User: The target is a phage envelope protein from Flavobacterium branchiophilum: MFTLNQIIVAHQEVKSAADFPFLMQNLFNIGVKSFETFVANGQTIYTGVAGFQLKTAPLYEALLVNQTTDSQLFMSKLKDHQQQKTDFPTFCSDCAKTGIAKWEVCLEQWTCTYFDSQGHNVLIENIPN

The starting nanobody, numbered sequentially, is: QVQLQESGGGLVQAGGSLRLSCAASGRTLGDYVVGWFRQAPGTEREFVAAIQASSGSTYYADSVKGRFTISIDKAKNTVYLQMNSLKPEDTAVYYCAAISLNSAFSPTNYWGQGTQVTVSS

This is the structural model for those sequences.
């Protein structure tokens, strides 16, 4: 199956958000079907065929994810991040404050789904080409 | 904003050793996988080694396993590549990179300018 070395190599060509479709294709080509990023600790889990999984180590000590979801504020913060106005740590903080616990990118469907702390879908987006 | 400066390259005889340094400024490396890539003329850039700054977990290309060791000094915000048992095929420009593996929509990777390593036979 895929390795963390291959994940690192897939990321090396990314310079900006405009390269995200290339990253998704590169991950798909090495056998990744989806990945989930957890807001509480920054860990990402990559999932492949037959349930194969590879986990990154946590990036930080826990962020407290709000049990109440503010979906309108979340969408504003997401737009800011997509426009490169915030970096990854800031976006994770925004997610925690607005009640988003994780997101999942599906490489077969080209979607990103955002979940609250109870596992409810808050937003599903198609990833642009 | 992260700025990376490599140092420690040079000319060395086959079988010798070099230690490369990658000093980061601007922000701490804590959210990054910091790695070394190399490129010889006429070839594609090749992964060498990486360390996840938060955990200390290390990763190596098969071609350098057992010969190269990556480490981090968090207090100096600096990553090191100890290269032992150098071979002529290790000759390349070595680049340090800070790579975000979590790139939902705005990945930012940072690259150094490179340092030349030349291994004579």

Expert: All structures and binding effects here are computed, not measured.

User: Is binding preserved, improved or reduced by V33->A + L101->G?

Expert: Greatly reduced, by prediction. In the starting binder, V33 in CDR1 rests on target I8, while L101 in CDR3 covers target I7, I8 and H11 and hydrogen-bonds through its backbone to H11 and Y46. The mutant has no reliable pose. Both substitutions remove hydrophobic bulk around I8, so either could be responsible.

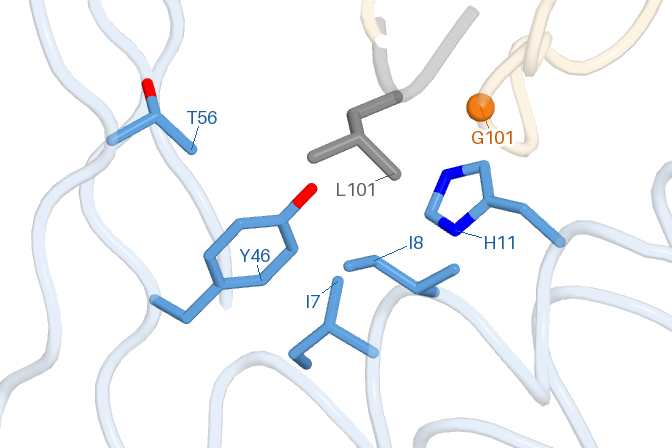
L101->G overlaid on the earlier pose near target I7, I8, H11 and Y46, with the old side chain gray, the new orange and target residues blue. In every panel, a dashed line is a polar contact in that particular model; the discussion ignores those that don't recur across predictions.

User: How would you tag A50->G + N109->Y: better, worse or tie?

Expert: Predicted far worse. A50 in CDR2 only grazes target I8, whereas N109 in CDR3 hydrogen-bonds to the backbone of target H11 and V14. No dependable pose emerges. Tyrosine may be too large there, though the glycine could also contribute.

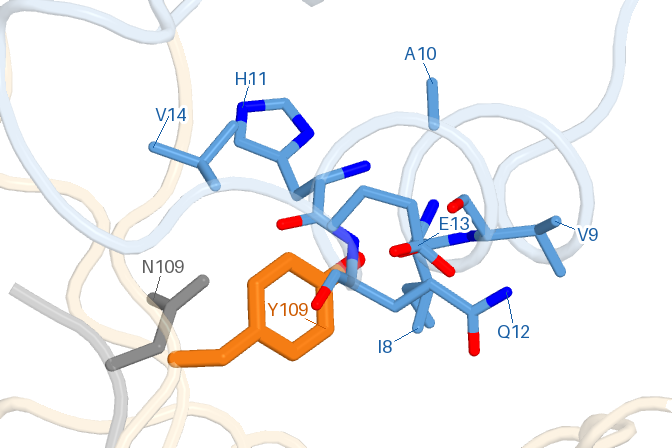
N109->Y overlaid on the earlier pose near target H11, Q12 and V14.

User: Is S54->M + N109->V an upgrade?

Expert: No, a predicted downgrade. S54 in CDR2 hydrogen-bonds to the backbone of target P58 and touches L59. Neither new side chain can replace the original hydrogen bonds, but the mutant's pose is too uncertain to establish a cause.

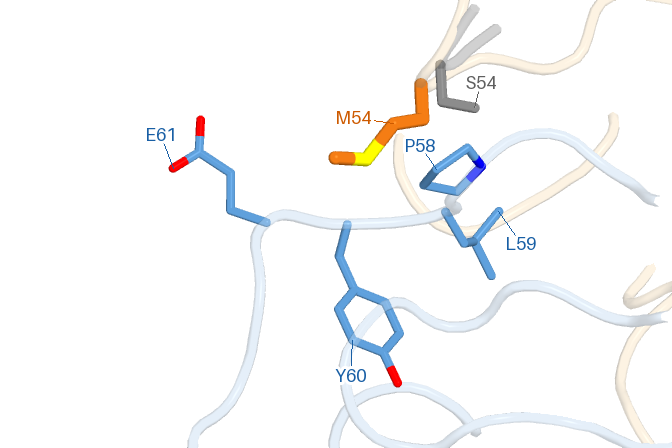
S54->M beside target P58, L59 and Y60.

User: Does I99->K + S100->T bind more or less avidly than the current lead?

Expert: Much less avidly, in the model, and without a trustworthy pose. In CDR3, I99 leans on target H11, which S100 only brushes. Lysine may bring a charge into a spot suited to hydrophobic packing.

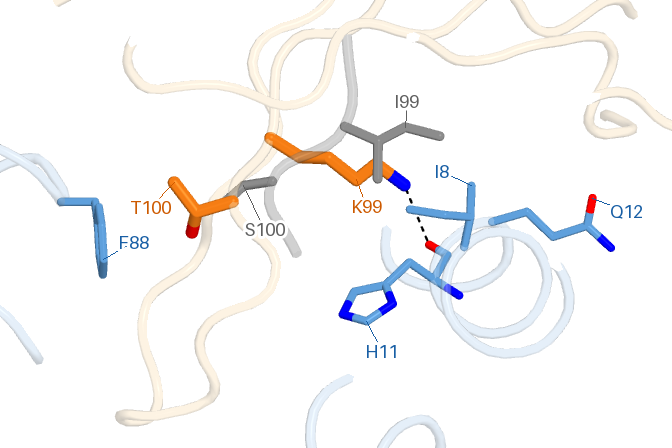
I99->K + S100->T near target I8, H11, Q12 and F88.

User: Should S100->T alone be considered a gain of binding?

Expert: No, predicted binding is about neutral, and the starting design remains the current lead. Threonine reaches target F88, and binder N102 and F105 pick up target T44 and E125, but framework R45 loses its salt bridge to target E13. This tolerance points to lysine as the previous mutant's problem.

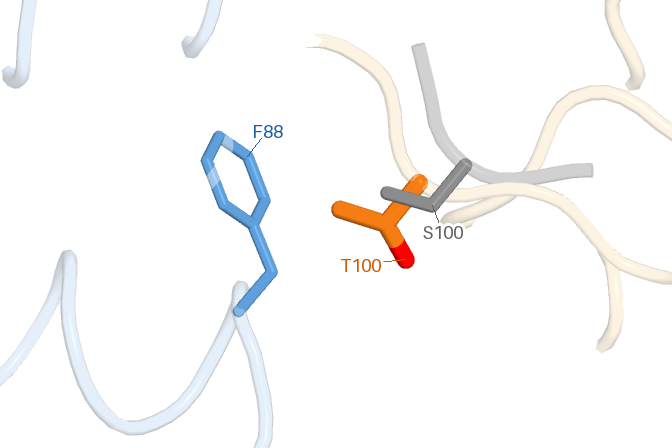
S100->T beside target F88.

User: Would ordering F105->W + N109->M give me a better binder?

Expert: No, a worse one is expected. F105 in CDR3 lies against target Q82, C112 and I127. Tryptophan might crowd that site, and methionine gives up N109's hydrogen bonds, but no convincing pose is available to check either idea.

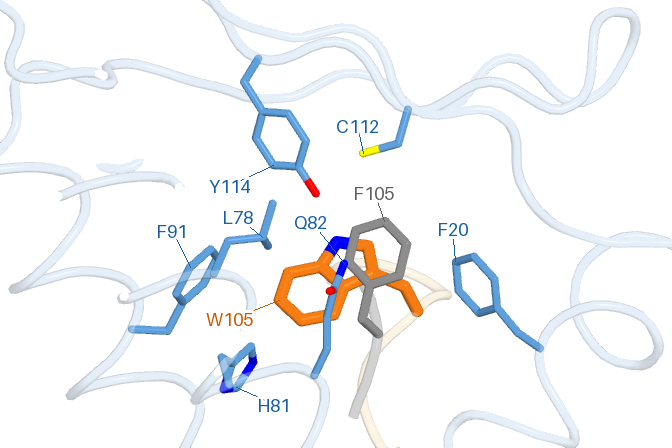
F105->W among target F20, Q82, C112 and Y114.

User: Does Y59->L + N109->Y preserve, improve or reduce binding?

Expert: It sharply reduces predicted binding, leaving no reliable pose. Binder Y59 in CDR2 covers L4 and I8 on a target helix, and leucine offers less surface. Both mutants carrying Y109 fare very poorly, which casts suspicion on it without isolating it.

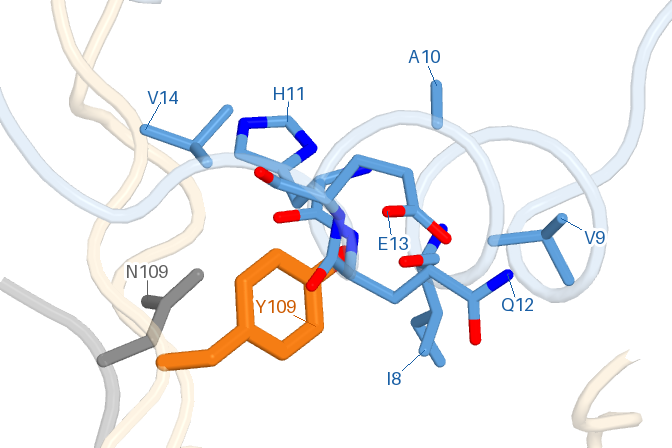
N109->Y overlaid on the earlier pose beside target residues I8 through V14.

User: Better, worse or tie for Q52->E + F105->R?

Expert: Far better, by prediction, and it becomes the current lead. R105 keeps target C112 and I127, trades Q82 for F20, and forms a salt bridge with E125. Arginine plausibly suits this site because its long stem packs while its charged tip meets the acid. In CDR2, E52 retains glutamine's hydrogen bond to the target A57 backbone and now rests on L4. Binder A104 and P107 also gain target F91 and L23. The two substitutions' shares cannot be separated.

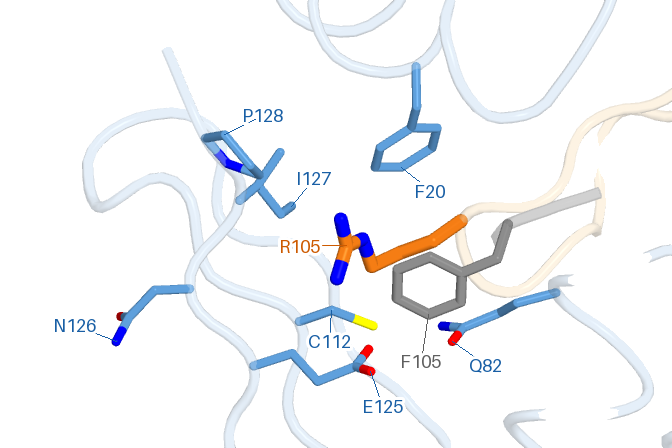
F105->R near target F20, C112, E125 and I127.

User: Is R27->E + I99->V an upgrade over that?

Expert: No, a large predicted downgrade. R27 in CDR1 forms a salt bridge with target D87, while glutamate finds no steady contact. V99 still touches target H11, so charge reversal beside D87 is the likelier cause, though it is not tested alone.

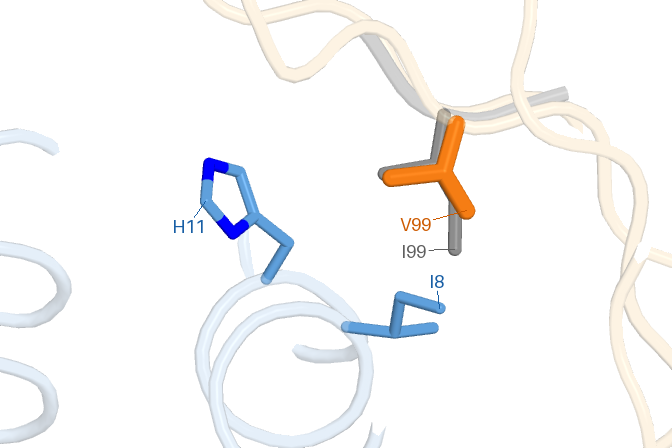
I99->V beside target I8 and H11.

User: Does S100->Q bind more or less avidly?

Expert: More avidly, by prediction, so it joins the current lead. Where serine skims target H11, the longer glutamine lies against F88. Binder N102 gains a hydrogen bond to the target G42 backbone, although L101 loses target I7 and E52 loses L4. Threonine also reaches F88 without benefit in the starting design, so that contact alone may not explain the gain.

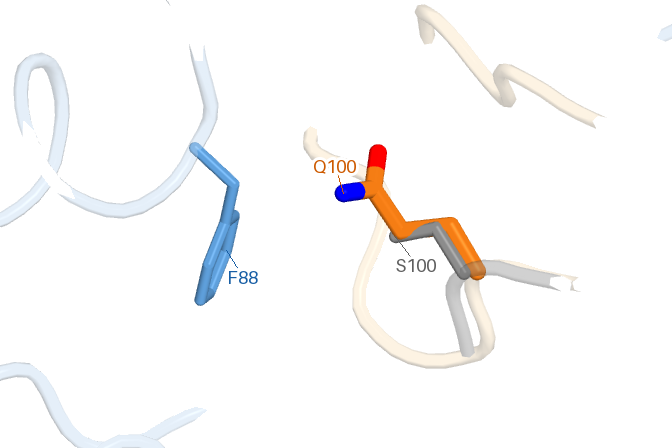
S100->Q beside target F88.

User: Does I99->L + Q100->N count as a gain of binding?

Expert: No, it is predicted to lose binding. L99 only grazes target I8 and H11, and the shorter N100 hardly reaches F88. Binder N102's bond to target G42 also disappears. Both substitutions are conservative, suggesting that branching and reach matter here.

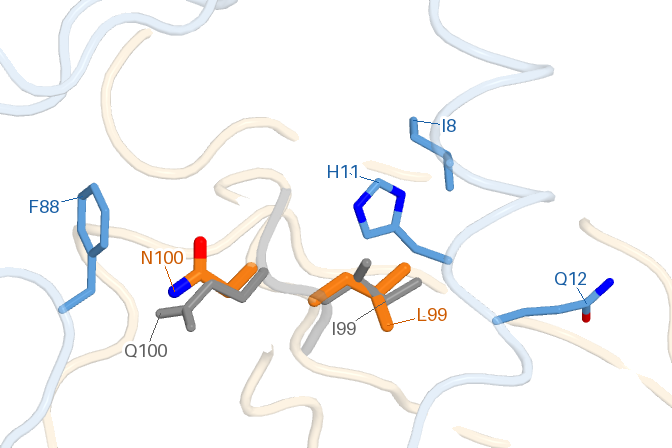
I99->L + Q100->N near target I8, H11, Q12 and F88.

User: Would S54->R + R105->Y be a better binder to order?

Expert: No, it is expected to be much worse. R54 shifts the backbone hydrogen bond from target P58 to L59 and touches target Y60. Y105 packs against target F20, E125, I127 and P128 and bonds to the N126 backbone, but the E125 salt bridge is gone. That charge pair may outweigh the new contacts, though R54 could also hurt.

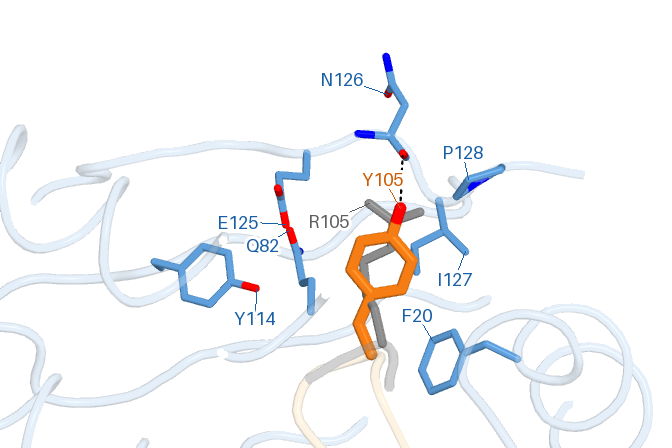
R105->Y near target F20, E125, N126, I127 and P128.

User: Is binding preserved, improved or reduced with D31->Y + N102->G?

Expert: Improved, in the model, and both carry forward into the current lead. In CDR1, Y31 keeps target P89 and exchanges F88 for target Y60. In CDR3, G102 gives up asparagine's contacts with target G42 and F88, and its backbone hydrogen-bonds to target T37 and W103. Losing the side chain may let the loop settle against those strands, although binder L101's bond to target Y46 is lost. Either substitution could supply the gain.

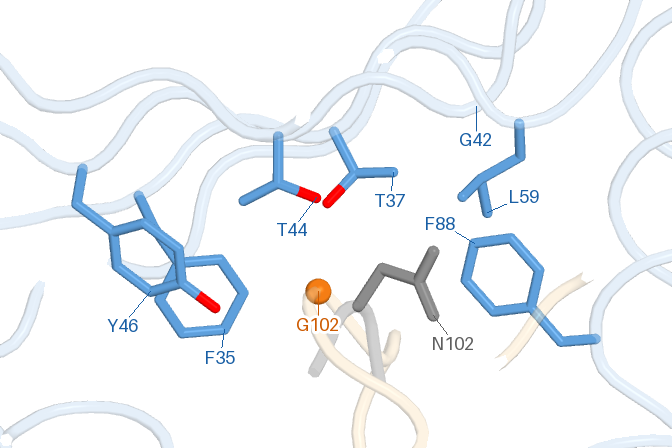
N102->G near target F35, T37, G42 and F88.

User: Which tag fits Y31->L + G102->M: better, worse or tie?

Expert: Worse, by a wide predicted margin. L31 retains target P89 but loses target Y60. M102 presses on target F35 and T44 in place of glycine's backbone bonds, and the binder's framework F47 and Y60 both lose target N5. The added bulk may displace the binder, though the missing aromatic ring could matter too.

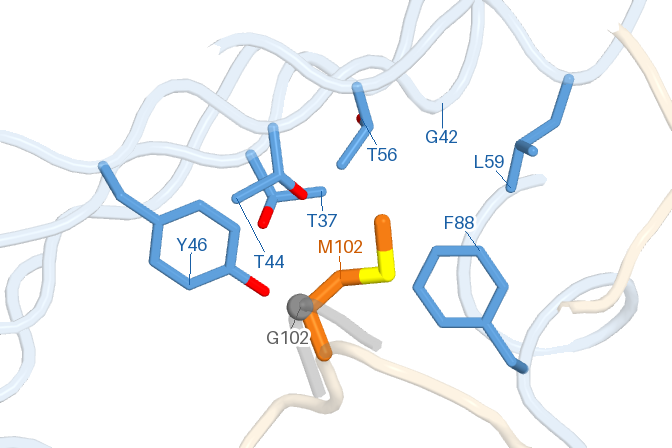
G102->M near target T37, T44 and Y46.

User: Is G102->P alone an upgrade?

Expert: No, a steep predicted downgrade. Proline touches target F35, T44 and Y46, but the bonds to T37 and W103 vanish. It has no backbone NH and restricts the loop's shape. As with methionine, side-chain packing seems a poor exchange for glycine's backbone bonding.

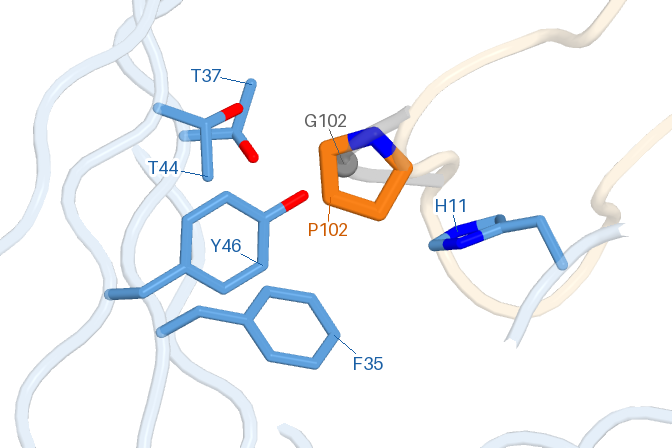
G102->P near target F35, T37, T44 and Y46.

User: Would S54->Y + S103->G bind more or less avidly?

Expert: Less avidly, by prediction. Y54 spreads over target P58, L59 and Y60 but drops serine's hydrogen bond, and nearby binder E52 loses target L4 and A57. Position 103 in CDR3 only skims the target's F20, F35, F88 and W103, before and after. Tyrosine may be unsettling CDR2, though an effect of glycine is not excluded.

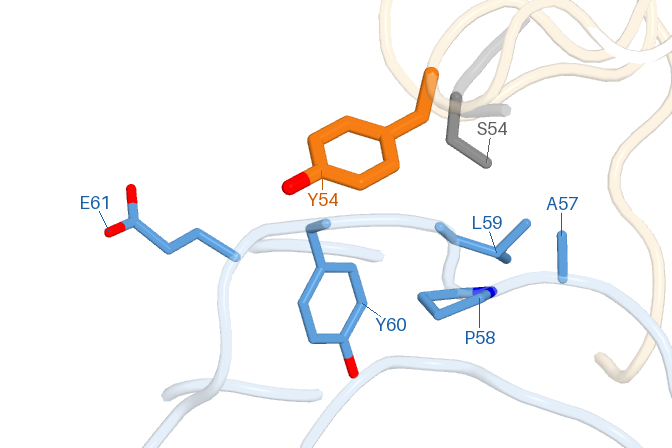
S54->Y beside target A57, P58, L59 and Y60.

User: Should P107->L + N109->A be considered a gain of binding?

Expert: No, it is predicted to be about neutral and is not kept. In CDR3, L107 retains proline's contact with target S16, loses V14, F20 and L23, and bonds through its backbone to Q84. A109 rests on target V14 without asparagine's hydrogen bonds. New bonds from binder A104 and S106 to target Q82 and Q84 may compensate. N109 is therefore replaceable, at least in this setting.

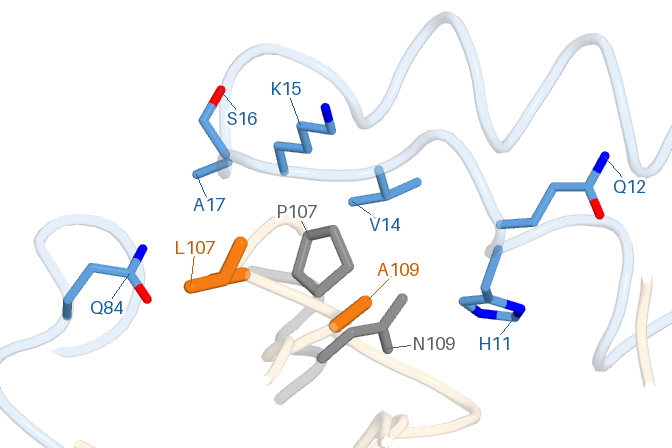
P107->L + N109->A near target H11, V14, S16 and Q84.

User: Which design is best overall?

Expert: The one carrying D31->Y + Q52->E + S100->Q + N102->G + F105->R. It has a confident modelled interface and is predicted to bind far better than the start: QVQLQESGGGLVQAGGSLRLSCAASGRTLGYYVVGWFRQAPGTEREFVAAIEASSGSTYYADSVKGRFTISIDKAKNTVYLQMNSLKPEDTAVYYCAAIQLGSARSPTNYWGQGTQVTVSS

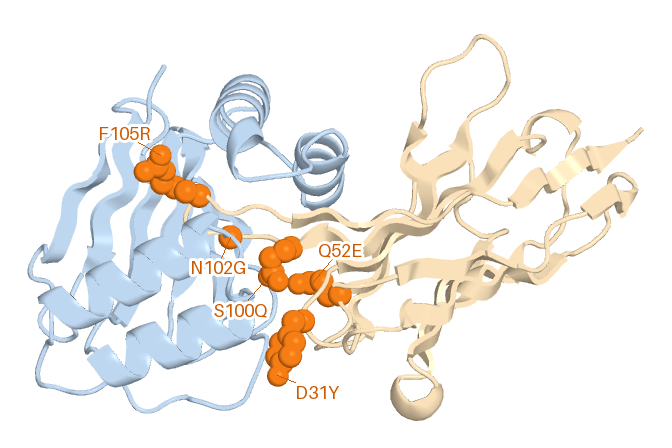
The final complex, with the target pale blue, the binder pale orange and side chains that differ from the start as orange spheres.

User: What does this target want from a binder?

Expert: The predictions favor hydrophobic cover for the target helix running from L4 to Q12, supplied by binder V33, F37, F47, Y59, I99, L101 and W111. They favor arginines at binder positions 27 and 105, facing target D87 and E125. Glutamine at 100 reaches target F88, and glycine at 102 lets the backbone bond to target T37 and W103. The best design also has an aromatic residue at 31 against target Y60 and P89, with E52 and a small, polar S54 bonding to the backbone of target A57 and P58.

The predictions argue against proline at 102 and, less directly, lysine at 99. Evidence from paired substitutions also discourages trimming V33 and L101, giving up either salt bridge, and adding bulk at 54, 102 or 109. Extra packing repeatedly fails to improve predicted binding when it comes at the cost of a charge pair or well-placed hydrogen bonds.